An aspartate near the end of a helix is the landmark of this site on bacterial SsrA-binding protein, a negative charge on a surface that also includes nonpolar strand residues and several polar loops.

The target sequence is: MKVITKNRAAFHDYAIEKEYEAGLVLQGCEVKSIKTSHVNIKDSIIILDNRELWIVGMDVPLYEKTSYVLVPGYQPKGRRKILVNKKELAKLSAALDVSGTILLPLELFISKRGRIKIKLGVARLMRKVEKKQILKEKDVKRQMDREIKGMKNI

The starting nanobody is: QVQLVESGGGVVQPGRSLRLSCAASGFTVREYLMGWYRQAPGKQRELVAYIIPESDIKRYADSVKGRFTISRDNSKNTMYLQMNSLKPEDTAVYYCARYGGGRSSNSYWGQGTQVTVSS

Predicted structure:
């Protein structure tokens, strides 16, 4: 099992509430491109459209040795279908109905069987108020620690 | 009930601007993944822009980057698409959408507003 790329920004800015492992529908040239070049998923997102899951914004360059004639109209930033079973699709669809929830690609990897797979995250952007509250609690604790140090008891 | 109503379409000359509005009811626009799609005659719908819930994070199709701006006004529960430097290839029906799961595809679409850019 080999990691191709991770969406590290997702873990810094989002609360990842649940992860799913899924397949991707890829052309043969896309498989070769992903295995031989850098693919970036940090600007991509997963949408539900017509009861199917799609990754949008993932840039897969045309594999350099691919003849243009074999893949006319190839779109490097075209959307790609994500493969999940019916039970998982229902869970993900329900999760996306929760206010503030999105699906993010977390990781592209190669499975033990050599197939390119994707890890999905059910995610919520952390609010500025939550981040500010954590910082305020940290500052109050530091101030209390300094006041205790400044008070010498016998 | 969730409703999305687009407005602001029209016929304009190349190089001019339009602002599309998506008035939403039945939900708070800030809380959901929202976006704009367009469909030109004889083509499939294409994603134009989207905005991440609870943030100012925005993404754009390459064809509109630098010319279009997606935004929302939370006090009016309305999403906007500011379209500058319009080109004939921007001619399409523009749809707003709320993504968010459920039993159907993007769950909710407006009826669309026509934008025509012609000299």
């Amino acid at each position: 099992m080999k990691v191709i790329t991770k969406n590290r920004a997702a873990f810094h800015d989002y609360a990842i509430e649940k992860e799913y492992e899924a397949g991707l529908v890829l052309q043969g040239c896309e498989v070769k491109s992903i295995k031989t070049s850098h693919v970036n998923i940090k600007d991509s997102i997963i949408i539900l459209d017509n009861r199917e899951l799609w990754i949008v914004g993932m840039d897969v360059p045309l594999y350099e040795k691919t003849s243009y004639v074999l893949v006319p109209g190839y779109q490097p930033k075209g959307r790609r279908k994500i493969l999940v079973n019916k039970k998982e699709l229902a869970k993900l669809s329900a999760a996306l109905d929760v206010s503030g929830t999105i699906l993010l690609p977390l990781e592209l990897f190669i499975s033990k069987r050599g197939r390119i797979k994707i890890k999905l995250g059910v995610a919520r952007l952390m609010r500025k108020v939550e981040k500010k509250q954590i910082l305020k609690e940290k500052d109050v604790k530091r101030q209390m620690d300094r006041e205790i140090k400044g008070m010498k008891n016998i | 009930q969730v409703q999305l109503v687009e407005s602001g379409g029209g016929v304009v000359q190349p190089g001019r601007s339009l602002r599309l509005s998506c008035a939403a009811s039945g939900f708070t626009v800030r809380e959901y993944l929202m976006g704009w799609y367009r469909q030109a005659p004889g083509k499939q719908r294409e994603l134009v822009a989207y905005i991440i819930p609870e943030s100012d994070i925005k993404r754009y199709a390459d064809s509109v980057k630098g010319r279009f701006t997606i935004s929302r006004d939370n006090s009016k529960n309305t999403m906007y698409l500011q379209m500058n430097s319009l080109k004939p290839e921007d001619t399409a029906v523009y749809y707003c959408a709320r993504y968010g799961g459920g039993r159907s595809s993007n769950s909710y679409w407006g009826q669309g507003t026509q934008v025509t850019v012609s000299s």

Every structure and binding effect described here is computed, so however reasonable it looks, it is not a measurement. Each mutant is compared with the working design, meaning the best one so far.

## Mutant 1: E31N

E31N, in CDR1, is predicted to boost binding. The starting nanobody has no reliable placement on the target, whereas the mutant settles with the backbone of its N31 hydrogen-bonded to the backbone of target G100. Since that bond does not use the side chain, the shorter, neutral residue may simply let the loops approach each other. This becomes the working design.

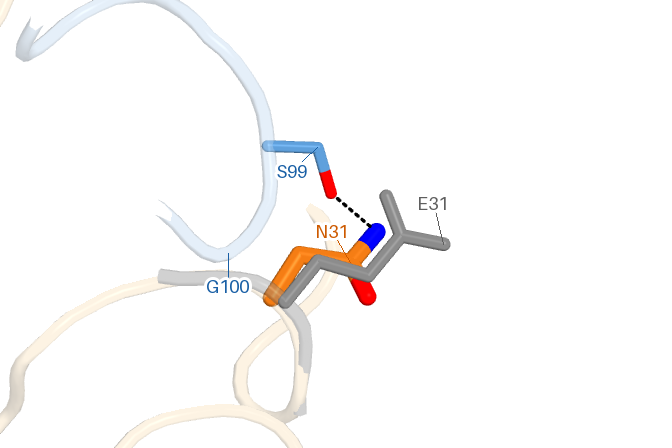
E31N beside target S99 and G100, with the old side chain in gray, the new one in orange and target residues in blue. The close-ups each come from a single predicted structure, whose polar contacts are dashed; the text goes by what most predictions agree on, which may be fewer bonds.

## Mutant 2: R59W, Y99F and G101Y

Combining R59W in CDR2 with Y99F and G101Y in CDR3 gives a predicted loss. In the working design, binder R59 forms a salt bridge with target D43, binder Y99 rests against target I47, and binder G101 grazes target S93, L96 and D97. The mutant cannot be placed with confidence. Losing the charge pair or crowding the helix could be responsible, but the edits are not separated, and all are dropped.

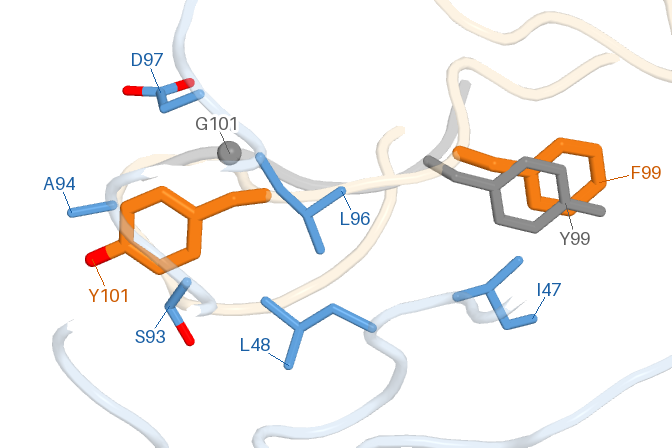
G101Y and Y99F with target I47, L48, S93, L96 and D97.

## Mutant 3: S107W

The CDR3 edit S107W is strongly disfavored by the calculation. Binder S107 hydrogen-bonds to the backbone of target L48 and lies against target D49, while the tryptophan version yields no dependable complex. Pairing with a strand requires a close approach, which a bulky indole probably obstructs. Serine stays.

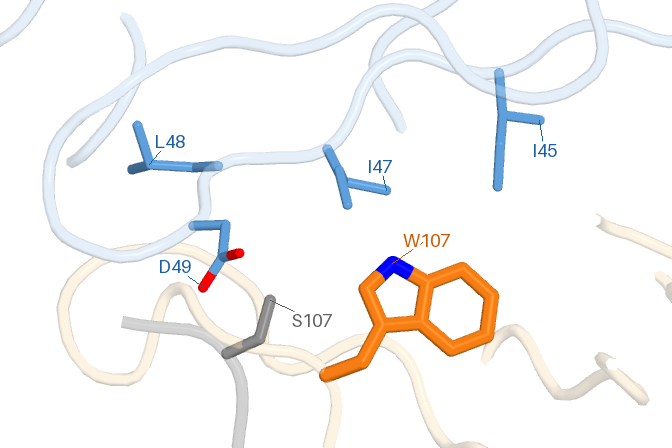
S107W near target I45, I47, L48 and D49.

## Mutant 4: Y50N

Y50N, in CDR2, leaves predicted binding about the same. The tyrosine hydrogen-bonds to the backbone of target D43 and leans on target I45, whereas asparagine only brushes that isoleucine. Elsewhere, binder S105 loses contact with target L48, but target D97 gains a backbone hydrogen bond from binder Y32 and a salt bridge with binder R98. These changes may cancel out, and the edit is not kept.

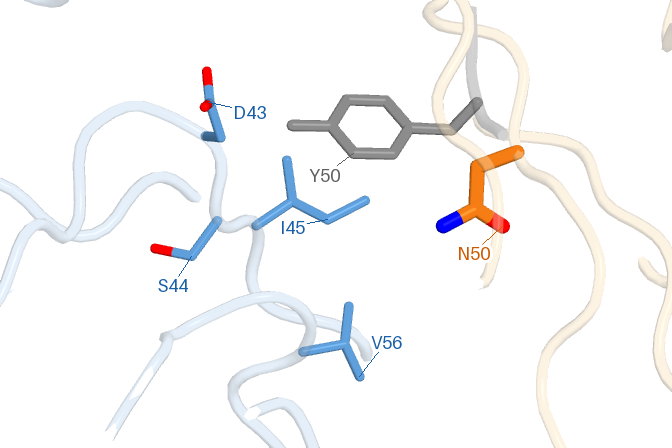
Y50N with target D43, S44, I45 and V56.

## Mutant 5: Y50H

With Y50H, the calculation shows essentially no change. Histidine keeps a ring against target I45 but gives up the hydrogen bond to target D43. Together with the asparagine result, this suggests that the bond contributes little. The working design retains tyrosine.

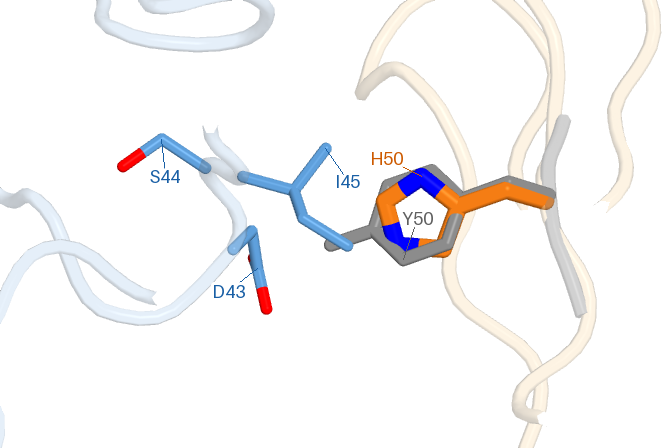
Y50H beside target D43, S44 and I45.

## Mutant 6: P53S

P53S, also in CDR2, is predicted to diminish binding. The proline nestles against target G100 and I102, and with serine the nanobody's position becomes uncertain. Proline offers a compact nonpolar surface and restricts its own backbone, so a polar, more flexible replacement plausibly costs both contact and loop shape. Proline stays.

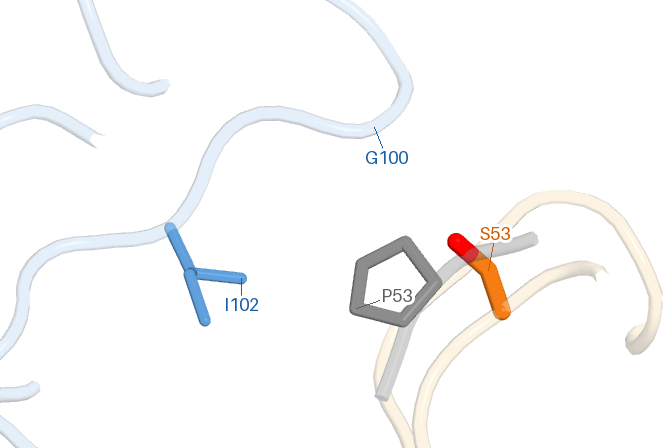
P53S next to target G100 and I102.

## Mutant 7: G100L

The mutant carrying G100L in CDR3 is expected to be a much weaker binder. The nanobody's glycine makes only glancing contact with target L48 and L96, and leucine leaves no convincing bound arrangement. Nearby hydrophobic residues do not guarantee an empty pocket. There may be no room for a side chain, or the loop may need backbone angles that suit glycine. The edit is discarded.

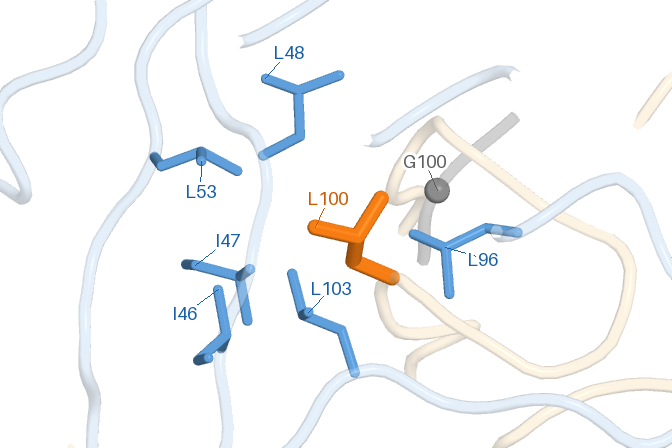
Binder edit G100L among target I46, I47, L48, L53, L96 and L103.

## Mutant 8: Y50R

Y50R brings a large predicted loss. Where tyrosine meets target I45 and the backbone of target D43, arginine gives no trustworthy model of the complex. The missing hydrogen bond is an unlikely explanation, because asparagine and histidine do without it. More likely, a long, positively charged side chain fits poorly beside the nonpolar isoleucine. The working design is unchanged.

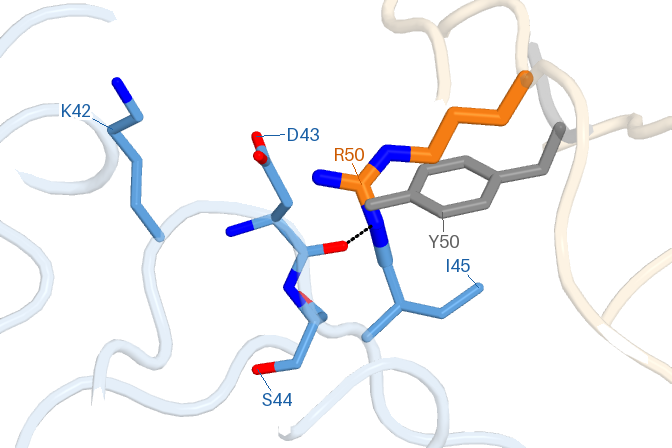
Y50R with target K42, D43, S44 and I45.

## Mutant 9: Y32K, R59G and S107Y

Y32K, R59G and S107Y, one in each CDR, are together predicted to diminish binding sharply. Beforehand, binder Y32 skims target D97, binder R59 pairs with target D43, and binder S107 bonds to the backbone of target L48. Afterward, no placement is reliable. The aromatic at 107 is a suspect given S107W, but removing the salt bridge or adding lysine could also matter. None is carried forward.

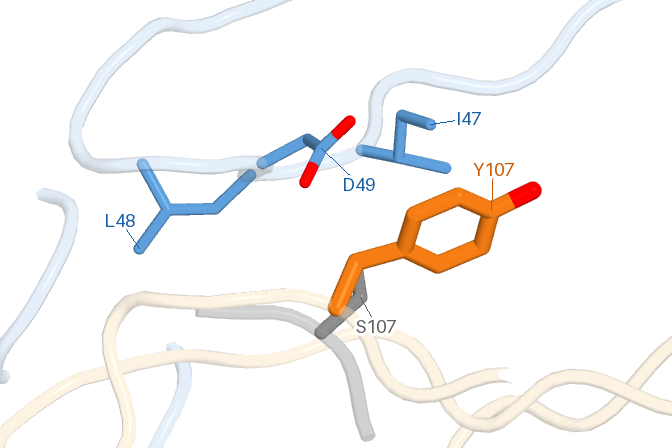
S107Y beside target I47, L48 and D49.

## Mutant 10: S107N

S107N is favored by the calculation. Serine's hydrogen bonding to target L48 gives way to faint contact with target L48 and D49, while neighboring binder N106 comes to rest against target N50. These contacts do not readily explain the gain, although asparagine is compact and polar, unlike the large aromatics tried here. S107N joins E31N in the working design.

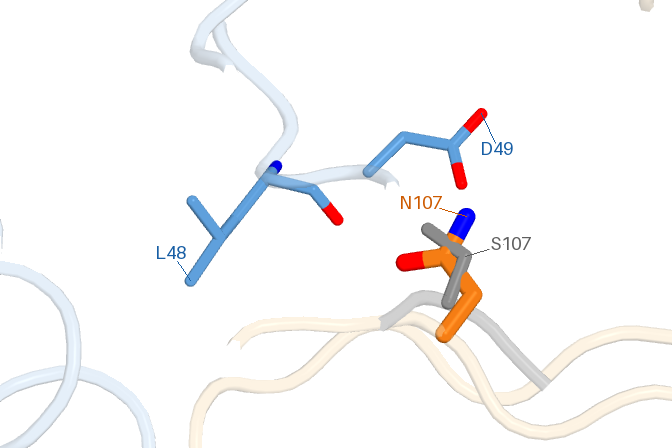
S107N alongside target L48 and D49.

## Mutant 11: S105L

A predicted gain follows S105L in CDR3. The serine contacts target L48 and R51, pairs through its backbone with target N50 and R51, and hydrogen-bonds to target S93. Leucine keeps only the interactions with target R51, but also reaches target L89 in the helix. Meanwhile, binder Y32 settles against target D97 and S99 and bonds to the aspartate's backbone.

Burying leucine against leucine, along with the closer CDR1 fit, plausibly outweighs the lost polar contacts. The edit is kept.

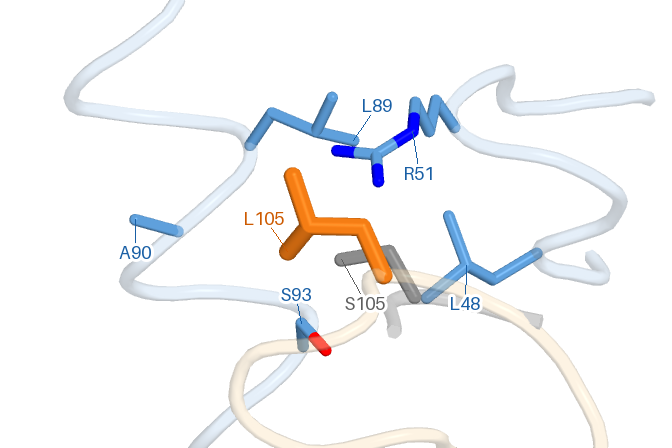
S105L among target L48, R51, L89, A90 and S93.

## Mutant 12: Y32F

Y32F, in CDR1, is predicted to be roughly neutral. Removing the hydroxyl removes the hydrogen bond to the backbone of target D97, yet the ring still lies against target D97 and S99. The ring therefore seems to be the useful part. The working design keeps tyrosine.

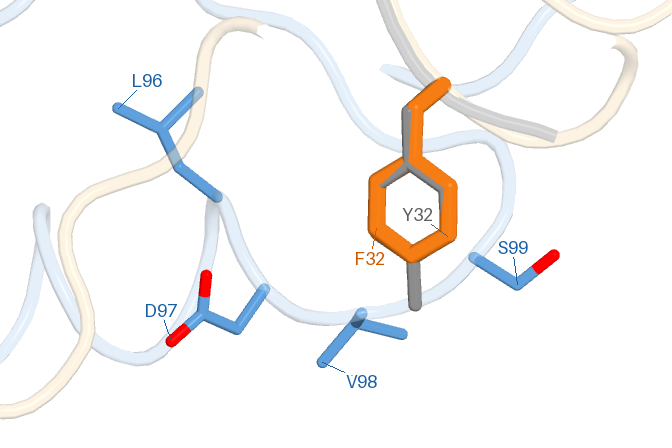
Y32F with target L96, D97, V98 and S99.

## Mutant 13: N31D, Y32F and S104D

With N31D and Y32F in CDR1 and S104D in CDR3, the nanobody is expected to be a stronger binder. In the working design, binder N31 now touches and hydrogen-bonds to target S99. Aspartate loses this but keeps the backbone bond to target G100. Binder F32 retains the ring contacts without the hydroxyl's bond, and binder D104, like serine, only just reaches target R51.

Elsewhere, binder L33 gains contact with target I102 and binder N107 with target L48, while binder G102 loses its backbone hydrogen bonds to target S93 and D97. Better packing, or a loose attraction between binder D104 and target R51, might explain the result. Y32F alone is neutral and neither aspartate is tested separately, so no single edit earns the credit. All three enter the working design.

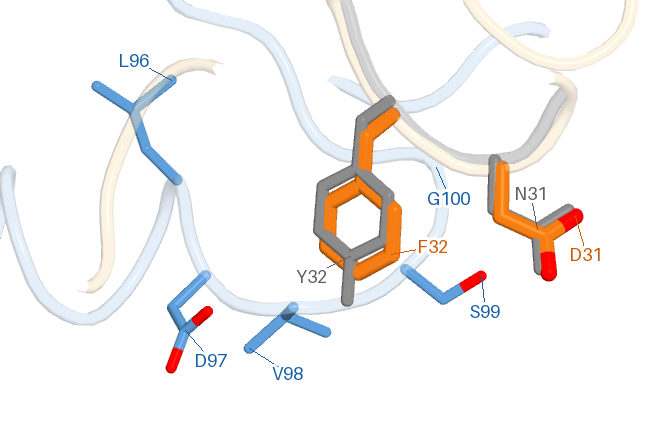
Y32F and N31D along target L96, D97, V98, S99 and G100.

## Mutant 14: N107F

The calculation heavily disfavors N107F. Binder N107 at this stage sits against target L48 and hydrogen-bonds to its backbone, whereas the mutant has no credible docked position. Phenylalanine adds bulk and has no side-chain group for hydrogen bonding. As with tryptophan, the likely trouble is a large ring too close to the strand. Asparagine stays.

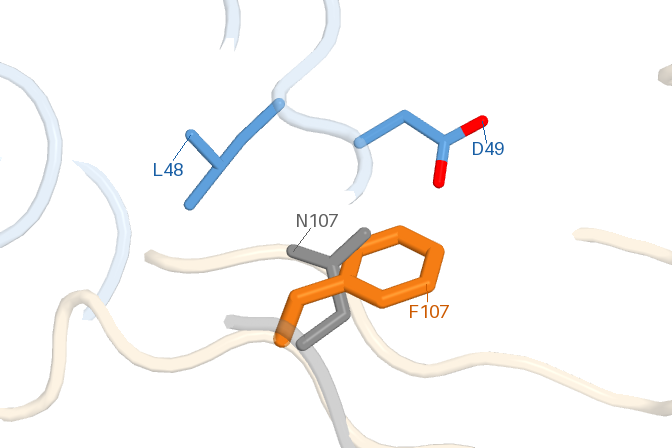
N107F laid onto the earlier design's pose, beside target L48 and D49.

## Mutant 15: Y50N, S55M and L105V

Y50N and S55M in CDR2, combined with L105V in CDR3, produce a steep predicted loss. In the working design, binder Y50 contacts target I45, binder S55 lightly meets target L125, and binder L105 fits against target R51, L89 and A90. The mutant's binding mode is unresolved. Y50N is neutral in an earlier background, so suspicion falls on valine's shorter reach or methionine's bulk, though neither is isolated. The set is dropped.

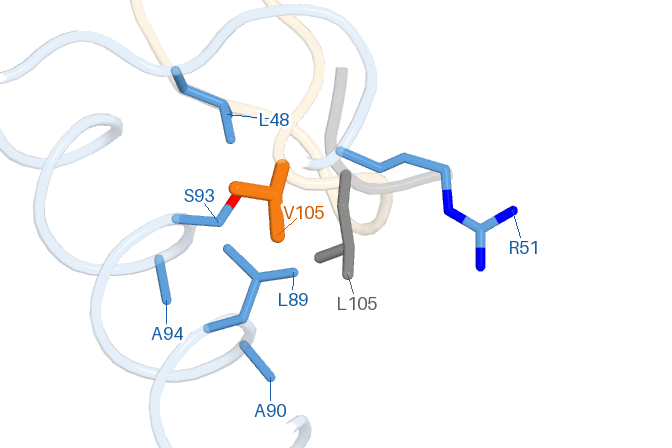
L105V laid onto the earlier design's pose, with target L48, R51, L89, A90, S93 and A94.

## The final design and what the target wants

The best design is mutant 13, which is expected to be a far stronger binder than the start and differs from it by E31D, Y32F, S104D, S105L and S107N.

Its sequence is: QVQLVESGGGVVQPGRSLRLSCAASGFTVRDFLMGWYRQAPGKQRELVAYIIPESDIKRYADSVKGRFTISRDNSKNTMYLQMNSLKPEDTAVYYCARYGGGRDLNNYWGQGTQVTVSS

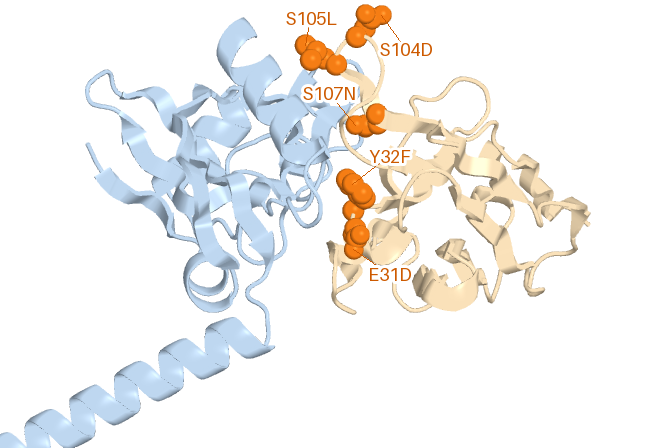
The whole final complex, with the target in pale blue, the binder in pale orange and the side chains that differ from the start as orange spheres.

The predictions favor broad nonpolar coverage of the target's strands. Binder L33 and Y50 meet target I45, binder Y99 meets target I47, and binder L33 and P53 meet target I102, while the nanobody's framework L47 covers target V56. Salt bridges complete the modelled interface: binder R45, R59 and R98 pair with target D49, D43 and D97 respectively, and binder D62 pairs with target K77. Most of these residues are not varied alone, so their individual worth is uncertain.

Among the edited binder positions, the calculation prefers asparagine or aspartate at 31, where the backbone bonds to target G100, and accepts tyrosine or phenylalanine at 32. It favors proline at 53, glycine at 100, a leucine at 105 that reaches the helix, and a compact polar residue at 107, with asparagine the best of those tried. Position 50 tolerates tyrosine, histidine or asparagine.

The predictions argue against arginine at binder position 50, serine at 53, leucine at 100 and, most consistently, a large aromatic at 107.